Engineer: The target is a LytR/AlgR family response regulator transcription factor from Bacteroides: MDETDKTLTTDCIYLKNGEFFYKYLYSEIYYIVVSGRCCNIYLSPDKTIKLPLPMTLTELTDFLPMDIFIRAHRSYIVNIQHIERIVGNTLYVGEVVVPIGREYKKEVYSRLNIAGLPSKQ

The starting antibody Fv, numbered sequentially along each chain, is: VH: QVQLKESGPGLVAPSQSLSITCTVSGFSLRILGVNWVRQPPGKGLEWLGMISRDGDTSYNSALKSRLSISKDNSKSQVFLKMNSLHTDDTARYYCARDNPNIMDYWGQGTTLTVSS VL: DIQMTQSPASLSASVGETVTITCRASGNIDGEIAWYQQKQGKSPQLLVYYASNLWDGVPSRFSGSGSGTQYSLKINSLQPEDFGSYYCQHLSDTQTTFGGGTKLEIK

Analyst: All structures and effects on binding here are computed, not measured.

Engineer: Round one is heavy p.Arg30Lys + heavy p.Pro100Thr + light p.Gly31Tyr + light p.Ser52Asp. Heavy Arg30 grazes target Asp46, heavy Pro100 rests on target Val96, and neither light residue makes steady contact. How does predicted affinity change?

Analyst: It rises, making this the parent, the design later substitutions build on. Heavy Thr100 meets target Tyr76 and hydrogen-bonds to target Val97's backbone, while light Tyr31 packs against and hydrogen-bonds to target Arg102. Either could help, but neither is tested alone.

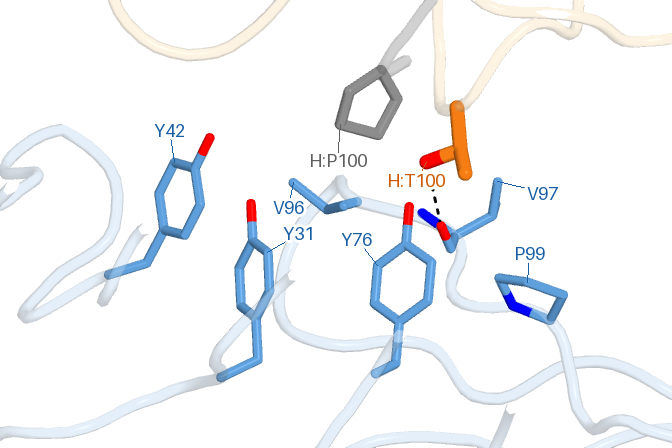
Heavy p.Pro100Thr near target Tyr76, Val96 and Val97, with the old side chain gray, the new orange and target residues blue. Here and below, any dashes link polar atoms that lie close in one sampled model; a bond that most other predictions lack is treated as absent in the text.

Engineer: Heavy Ile102 has no steady contact. Is heavy p.Ile102Lys beneficial, detrimental or neutral?

Analyst: Detrimental in the prediction, so the parent stays. The lysine lies against target Val97, perhaps an unfavorably nonpolar neighbor for its charge.

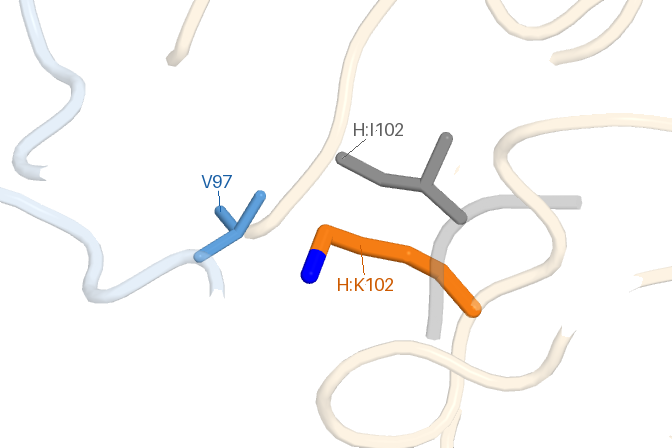
Heavy p.Ile102Lys beside target Val97.

Engineer: Heavy Asn99 hydrogen-bonds to the backbone of target Glu95 and Val97. Does heavy p.Asn99Ala outperform the parent?

Analyst: No, it is predicted to underperform. Alanine only brushes target Val97, and losing the amide's hydrogen bonds probably explains the drop.

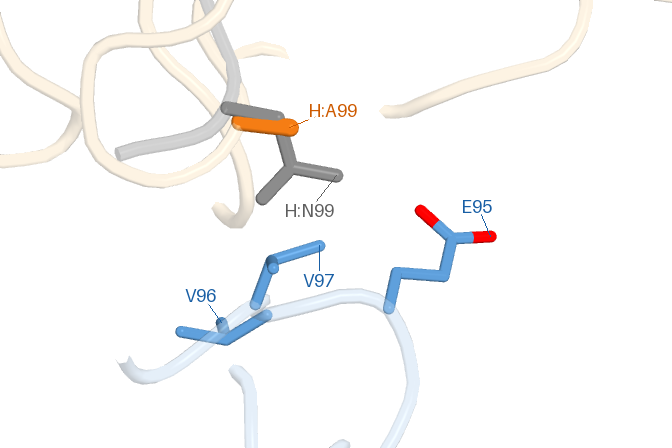
Heavy p.Asn99Ala with target Glu95, Val96 and Val97.

Engineer: Heavy Leu32 scarcely reaches target Glu95 and Val96. What does heavy p.Leu32Phe do?

Analyst: Predicted affinity rises, giving a new parent. The larger ring packs against both, apparently filling the space better. Heavy Arg97 also gains a salt bridge to target Glu95, and heavy Asp54 engages target Asn40 and Tyr42.

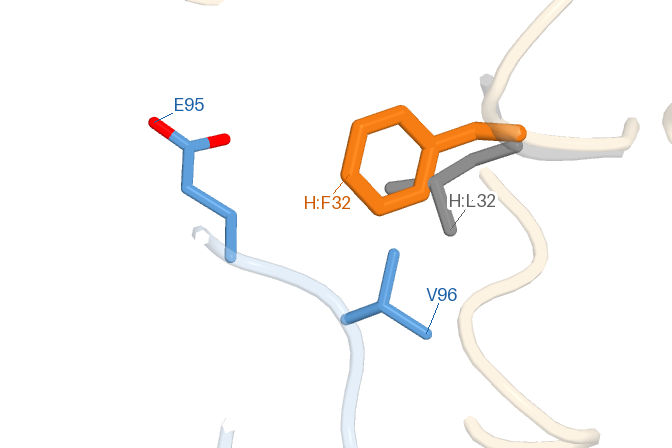
Heavy p.Leu32Phe with target Glu95 and Val96.

Engineer: How would you label heavy p.Lys30Arg + heavy p.Phe32Leu + heavy p.Asp98Asn + light p.Tyr31Gly? Heavy Lys30 contacts target Asp46, heavy Asp98 has no steady partner, and the rings meet target Glu95, Val96 and Arg102.

Analyst: Detrimental to predicted binding. Heavy Leu32 keeps only glancing contact, and light Gly31 loses target Arg102. Removing both rings is a plausible cause, though the effects cannot be separated.

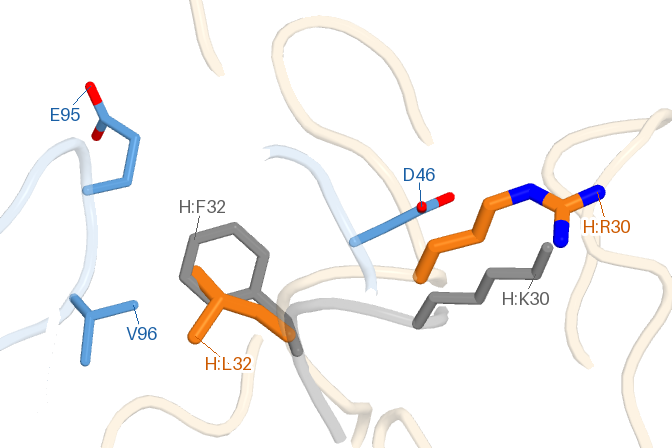
Heavy p.Phe32Leu + heavy p.Lys30Arg with target Asp46, Glu95 and Val96.

Engineer: In this parent, heavy Ile102 rests against target Val97. Does heavy p.Ile102Lys come out ahead here?

Analyst: No, predicted binding is far worse, with no reliable placement of the antibody. Trading a hydrophobic contact for a charge may be responsible.

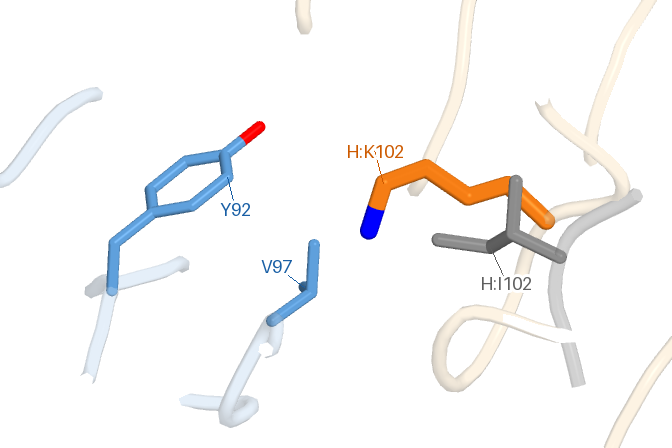
Heavy p.Ile102Lys overlaid on the parent's pose, near target Tyr92 and Val97.

Engineer: Heavy Asn101 makes no lasting target contact. What follows from heavy p.Asn101Val?

Analyst: Predicted affinity falls sharply. Valine makes none either, and light Tyr50 loses its packing on target Thr90. The contacts do not explain so large a drop.

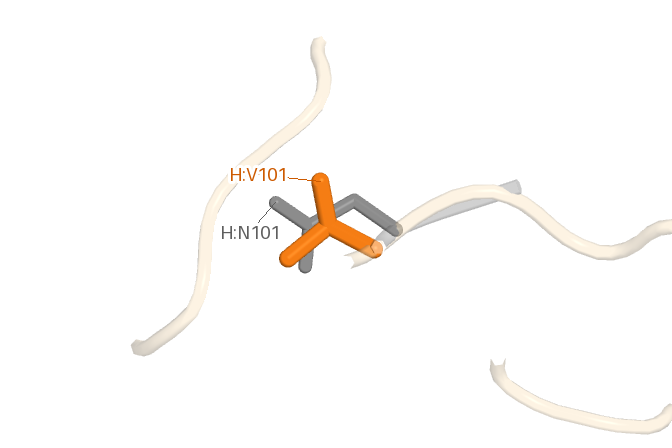
Heavy p.Asn101Val, with no target residue close enough to draw.

Engineer: Next is heavy p.Ser28Leu + heavy p.Phe32Ile + heavy p.Arg53Phe + light p.Tyr31Ser. Besides the same two rings, this replaces heavy Ser28, which grazes target Asp46, and heavy Arg53, which hydrogen-bonds to target Tyr31 and leans on target Tyr42. Which label fits?

Analyst: Strongly detrimental, as modelled. The antibody shifts, heavy Phe53 meets target Asn40 and Thr48, and heavy Asp54 loses its hydrogen bonds to target Asn40 and Tyr42. Losing that polar network and most of the ring contacts probably contributes.

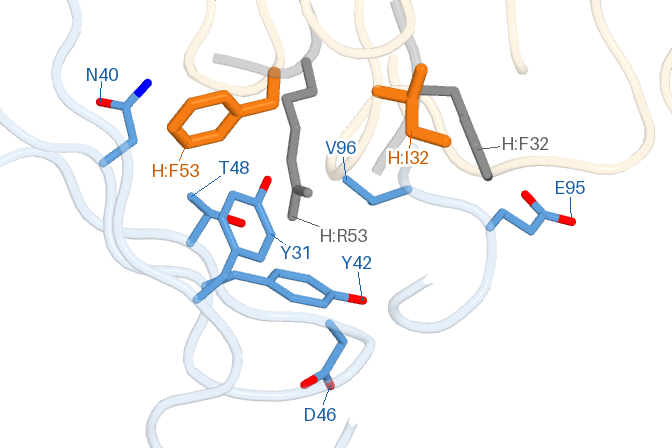
Heavy p.Arg53Phe + heavy p.Phe32Ile with target Tyr31, Asn40, Tyr42, Thr48 and Glu95.

Engineer: Light Tyr50 sits against target Thr90 and Pro99. Does light p.Tyr50Phe beat the parent?

Analyst: No, it is predicted to underperform, despite keeping both contacts and adding target Asn89 and Val97. The hydroxyl may matter, but the contacts do not show why.

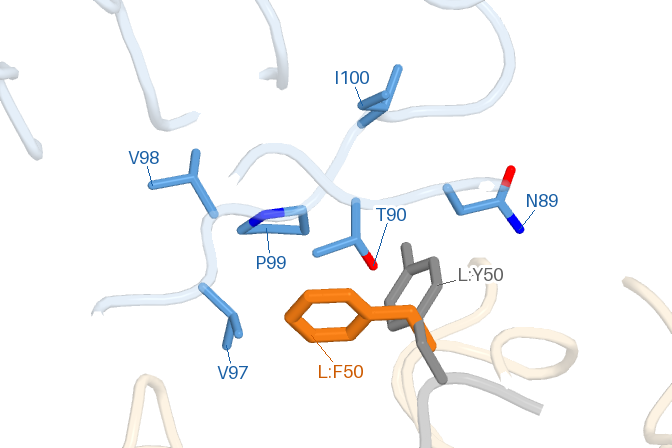
Light p.Tyr50Phe with target Asn89, Thr90, Val97 and Pro99.

Engineer: Heavy Thr100 touches target Val97 and hydrogen-bonds to its backbone. How does heavy p.Thr100Phe affect predicted affinity?

Analyst: It falls steeply. The ring reaches target Tyr31, Val33, Tyr76, Val96, Val98 and Pro99, but the backbone bond disappears, as does heavy Arg97's salt bridge. Extra hydrophobic bulk seems a poor substitute for a small, well-placed polar group.

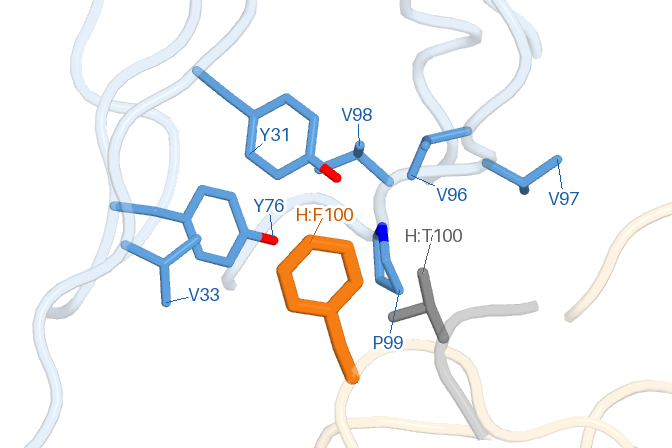
Heavy p.Thr100Phe among target Tyr31, Val33, Tyr76 and Val97.

Engineer: Heavy Lys30 lies against target Asp46. Is heavy p.Lys30Arg alone beneficial, detrimental or neutral?

Analyst: About neutral in the prediction, so lysine stays. Arginine makes the same contact, suggesting either long, positive side chain suits this acidic neighbor.

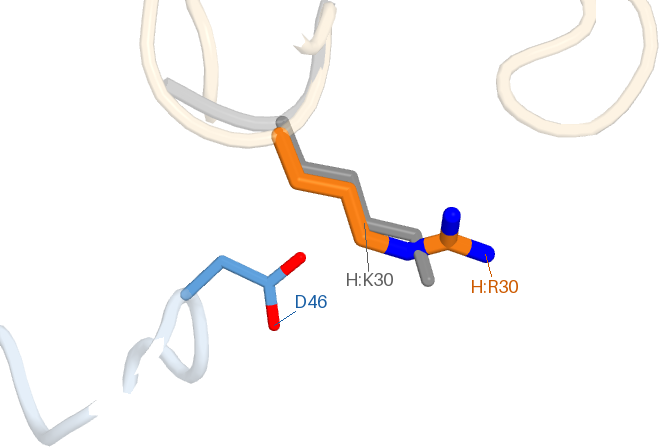
Heavy p.Lys30Arg beside target Asp46.

Engineer: Consider heavy p.Phe32His + heavy p.Ile102Pro + light p.Tyr49Arg + light p.Asn53Gly. The old heavy residues cover target Glu95 through Val97, while light Tyr49 and Asn53 hydrogen-bond to target Tyr92 and Thr90, respectively. Does it outperform the parent?

Analyst: No, it is predicted to do far worse, and no trustworthy arrangement emerges. Proline and glycine may disturb the loops, but no single cause can be assigned.

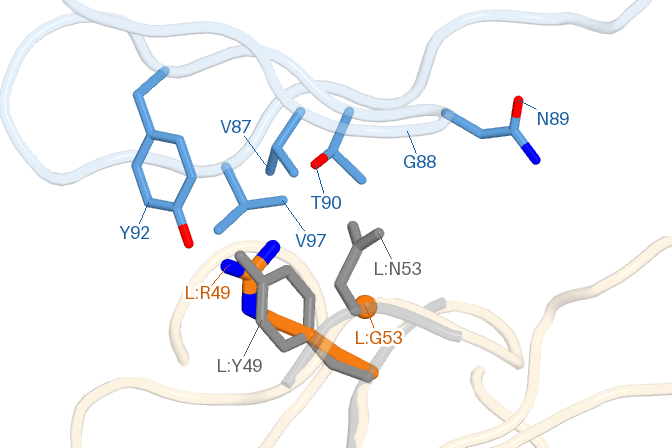
Light p.Tyr49Arg + light p.Asn53Gly overlaid on the parent's pose, near target Asn89, Thr90 and Tyr92.

Engineer: What about heavy p.Phe32Tyr + light p.Asp30Tyr + light p.Tyr49Phe + light p.Asp56Tyr? Heavy Phe32 and light Tyr49 sit as before, light Asp30 skims target Arg102, and light Asp56 forms a salt bridge with target Arg85.

Analyst: Predicted affinity falls greatly, and the new contacts are uncertain. Removing the groups behind that salt bridge and the hydrogen bond to target Tyr92 could contribute.

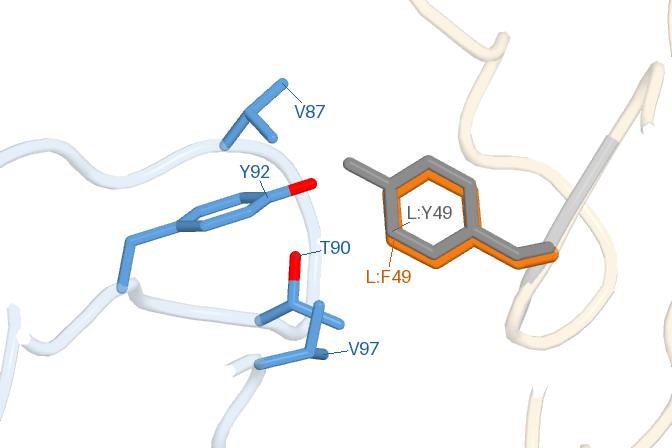
Light p.Tyr49Phe overlaid on the parent's pose, near target Thr90 and Tyr92.

Engineer: Choose a label for heavy p.Ile31Glu + heavy p.Phe32Ile + heavy p.Ile102Leu + light p.Trp55Asp. Heavy Ile31 contacts target Asp46, heavy Phe32 and Ile102 cover target Glu95 through Val97, and light Trp55 brushes target Tyr92.

Analyst: Strongly detrimental by prediction, with no dependable pose. One possible cause is repulsion between heavy Glu31 and target Asp46.

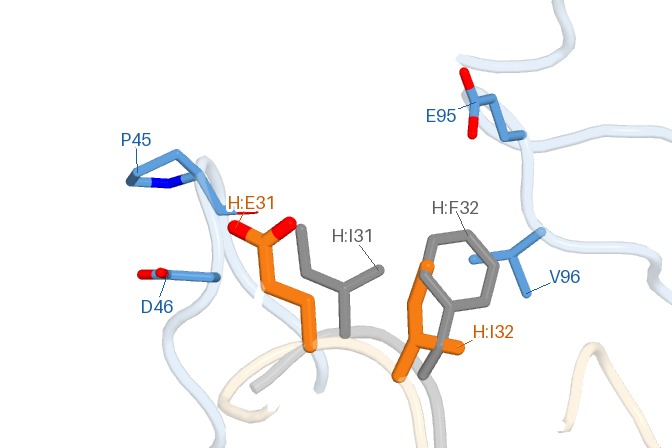
Heavy p.Ile31Glu + heavy p.Phe32Ile overlaid on the parent's pose, near target Pro45, Asp46, Glu95 and Val96.

Engineer: Light p.Tyr50Gln replaces the ring on target Thr90 and Pro99. Does it improve on the parent?

Analyst: No, modelled binding is much weaker. Glutamine keeps only target Pro99, the antibody shifts, and heavy Arg53 and Asp54 lose hydrogen bonds. The ring may help orient the whole Fv.

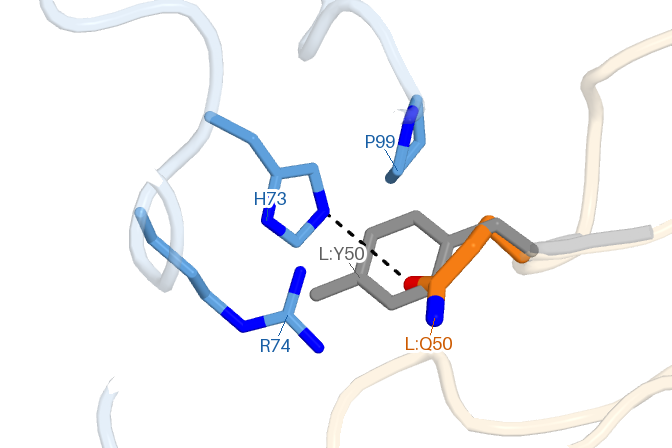
Light p.Tyr50Gln, with the parent overlaid on the new pose, near target His73, Arg74 and Pro99.

Engineer: Take heavy p.Phe32Leu + heavy p.Asn101Val + heavy p.Ile102Lys + light p.Asp93Glu. Heavy Phe32 and Ile102 cover target Glu95 through Val97, while heavy Asn101 and light Asp93 lack steady contacts. How does predicted affinity change?

Analyst: It rises, and this becomes the parent. Heavy Leu32 rests on target Val96 and heavy Val101 on target Pro99. Heavy Lys102 hydrogen-bonds to target Tyr92, and the longer light Glu93 to target Ser35. Heavy Val101 and Lys102 each hurt alone, so the combination may seat the loop differently, giving each a suitable partner.

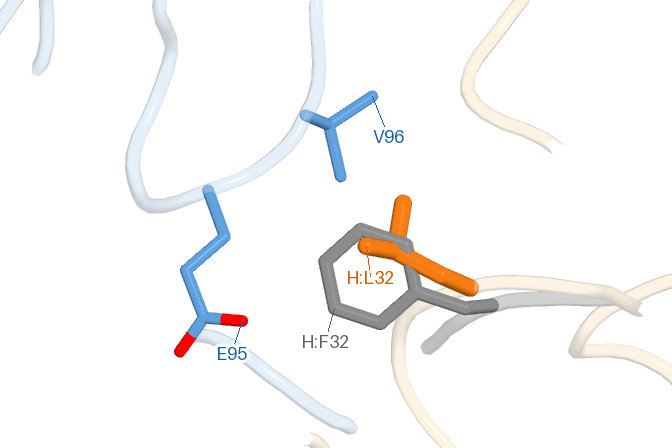
Heavy p.Phe32Leu with target Glu95 and Val96.

Engineer: Which design is best overall?

Analyst: That one, built through rounds one, four and sixteen. Its interface is confidently modelled, and it is predicted to bind far better than the start: VH: QVQLKESGPGLVAPSQSLSITCTVSGFSLKILGVNWVRQPPGKGLEWLGMISRDGDTSYNSALKSRLSISKDNSKSQVFLKMNSLHTDDTARYYCARDNTVKMDYWGQGTTLTVSS VL: DIQMTQSPASLSASVGETVTITCRASGNIDYEIAWYQQKQGKSPQLLVYYADNLWDGVPSRFSGSGSGTQYSLKINSLQPEDFGSYYCQHLSETQTTFGGGTKLEIK

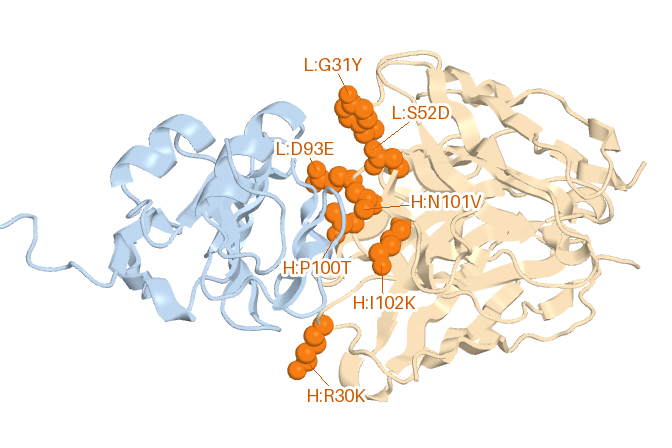
The whole final complex, target pale blue and binder pale orange, with side chains that differ from the start as orange spheres.

Engineer: What does this target want from a binder?

Analyst: The predictions favor small polar residues, heavy Asn99 and Thr100, hydrogen-bonding to the target backbone around Glu95 and Val97, with hydrophobic packing from heavy position 32 on target Val96. They prefer tyrosine at light position 50, against target Thr90 and Pro99.

Around that center, the best model has polar heavy Arg53 and Asp54 engaging target Tyr31, Asn40 and Tyr42, aromatic light Tyr31 on target Arg102, and acidic light Asp30, Glu32 and Asp52 pairing with target Arg74 or Arg102.

The predictions discourage removing heavy Asn99's amide, putting a bulky ring at heavy position 100, or replacing light Tyr50. Heavy Val101 and Lys102 are favored only in the combination where they reach target Pro99 and Tyr92.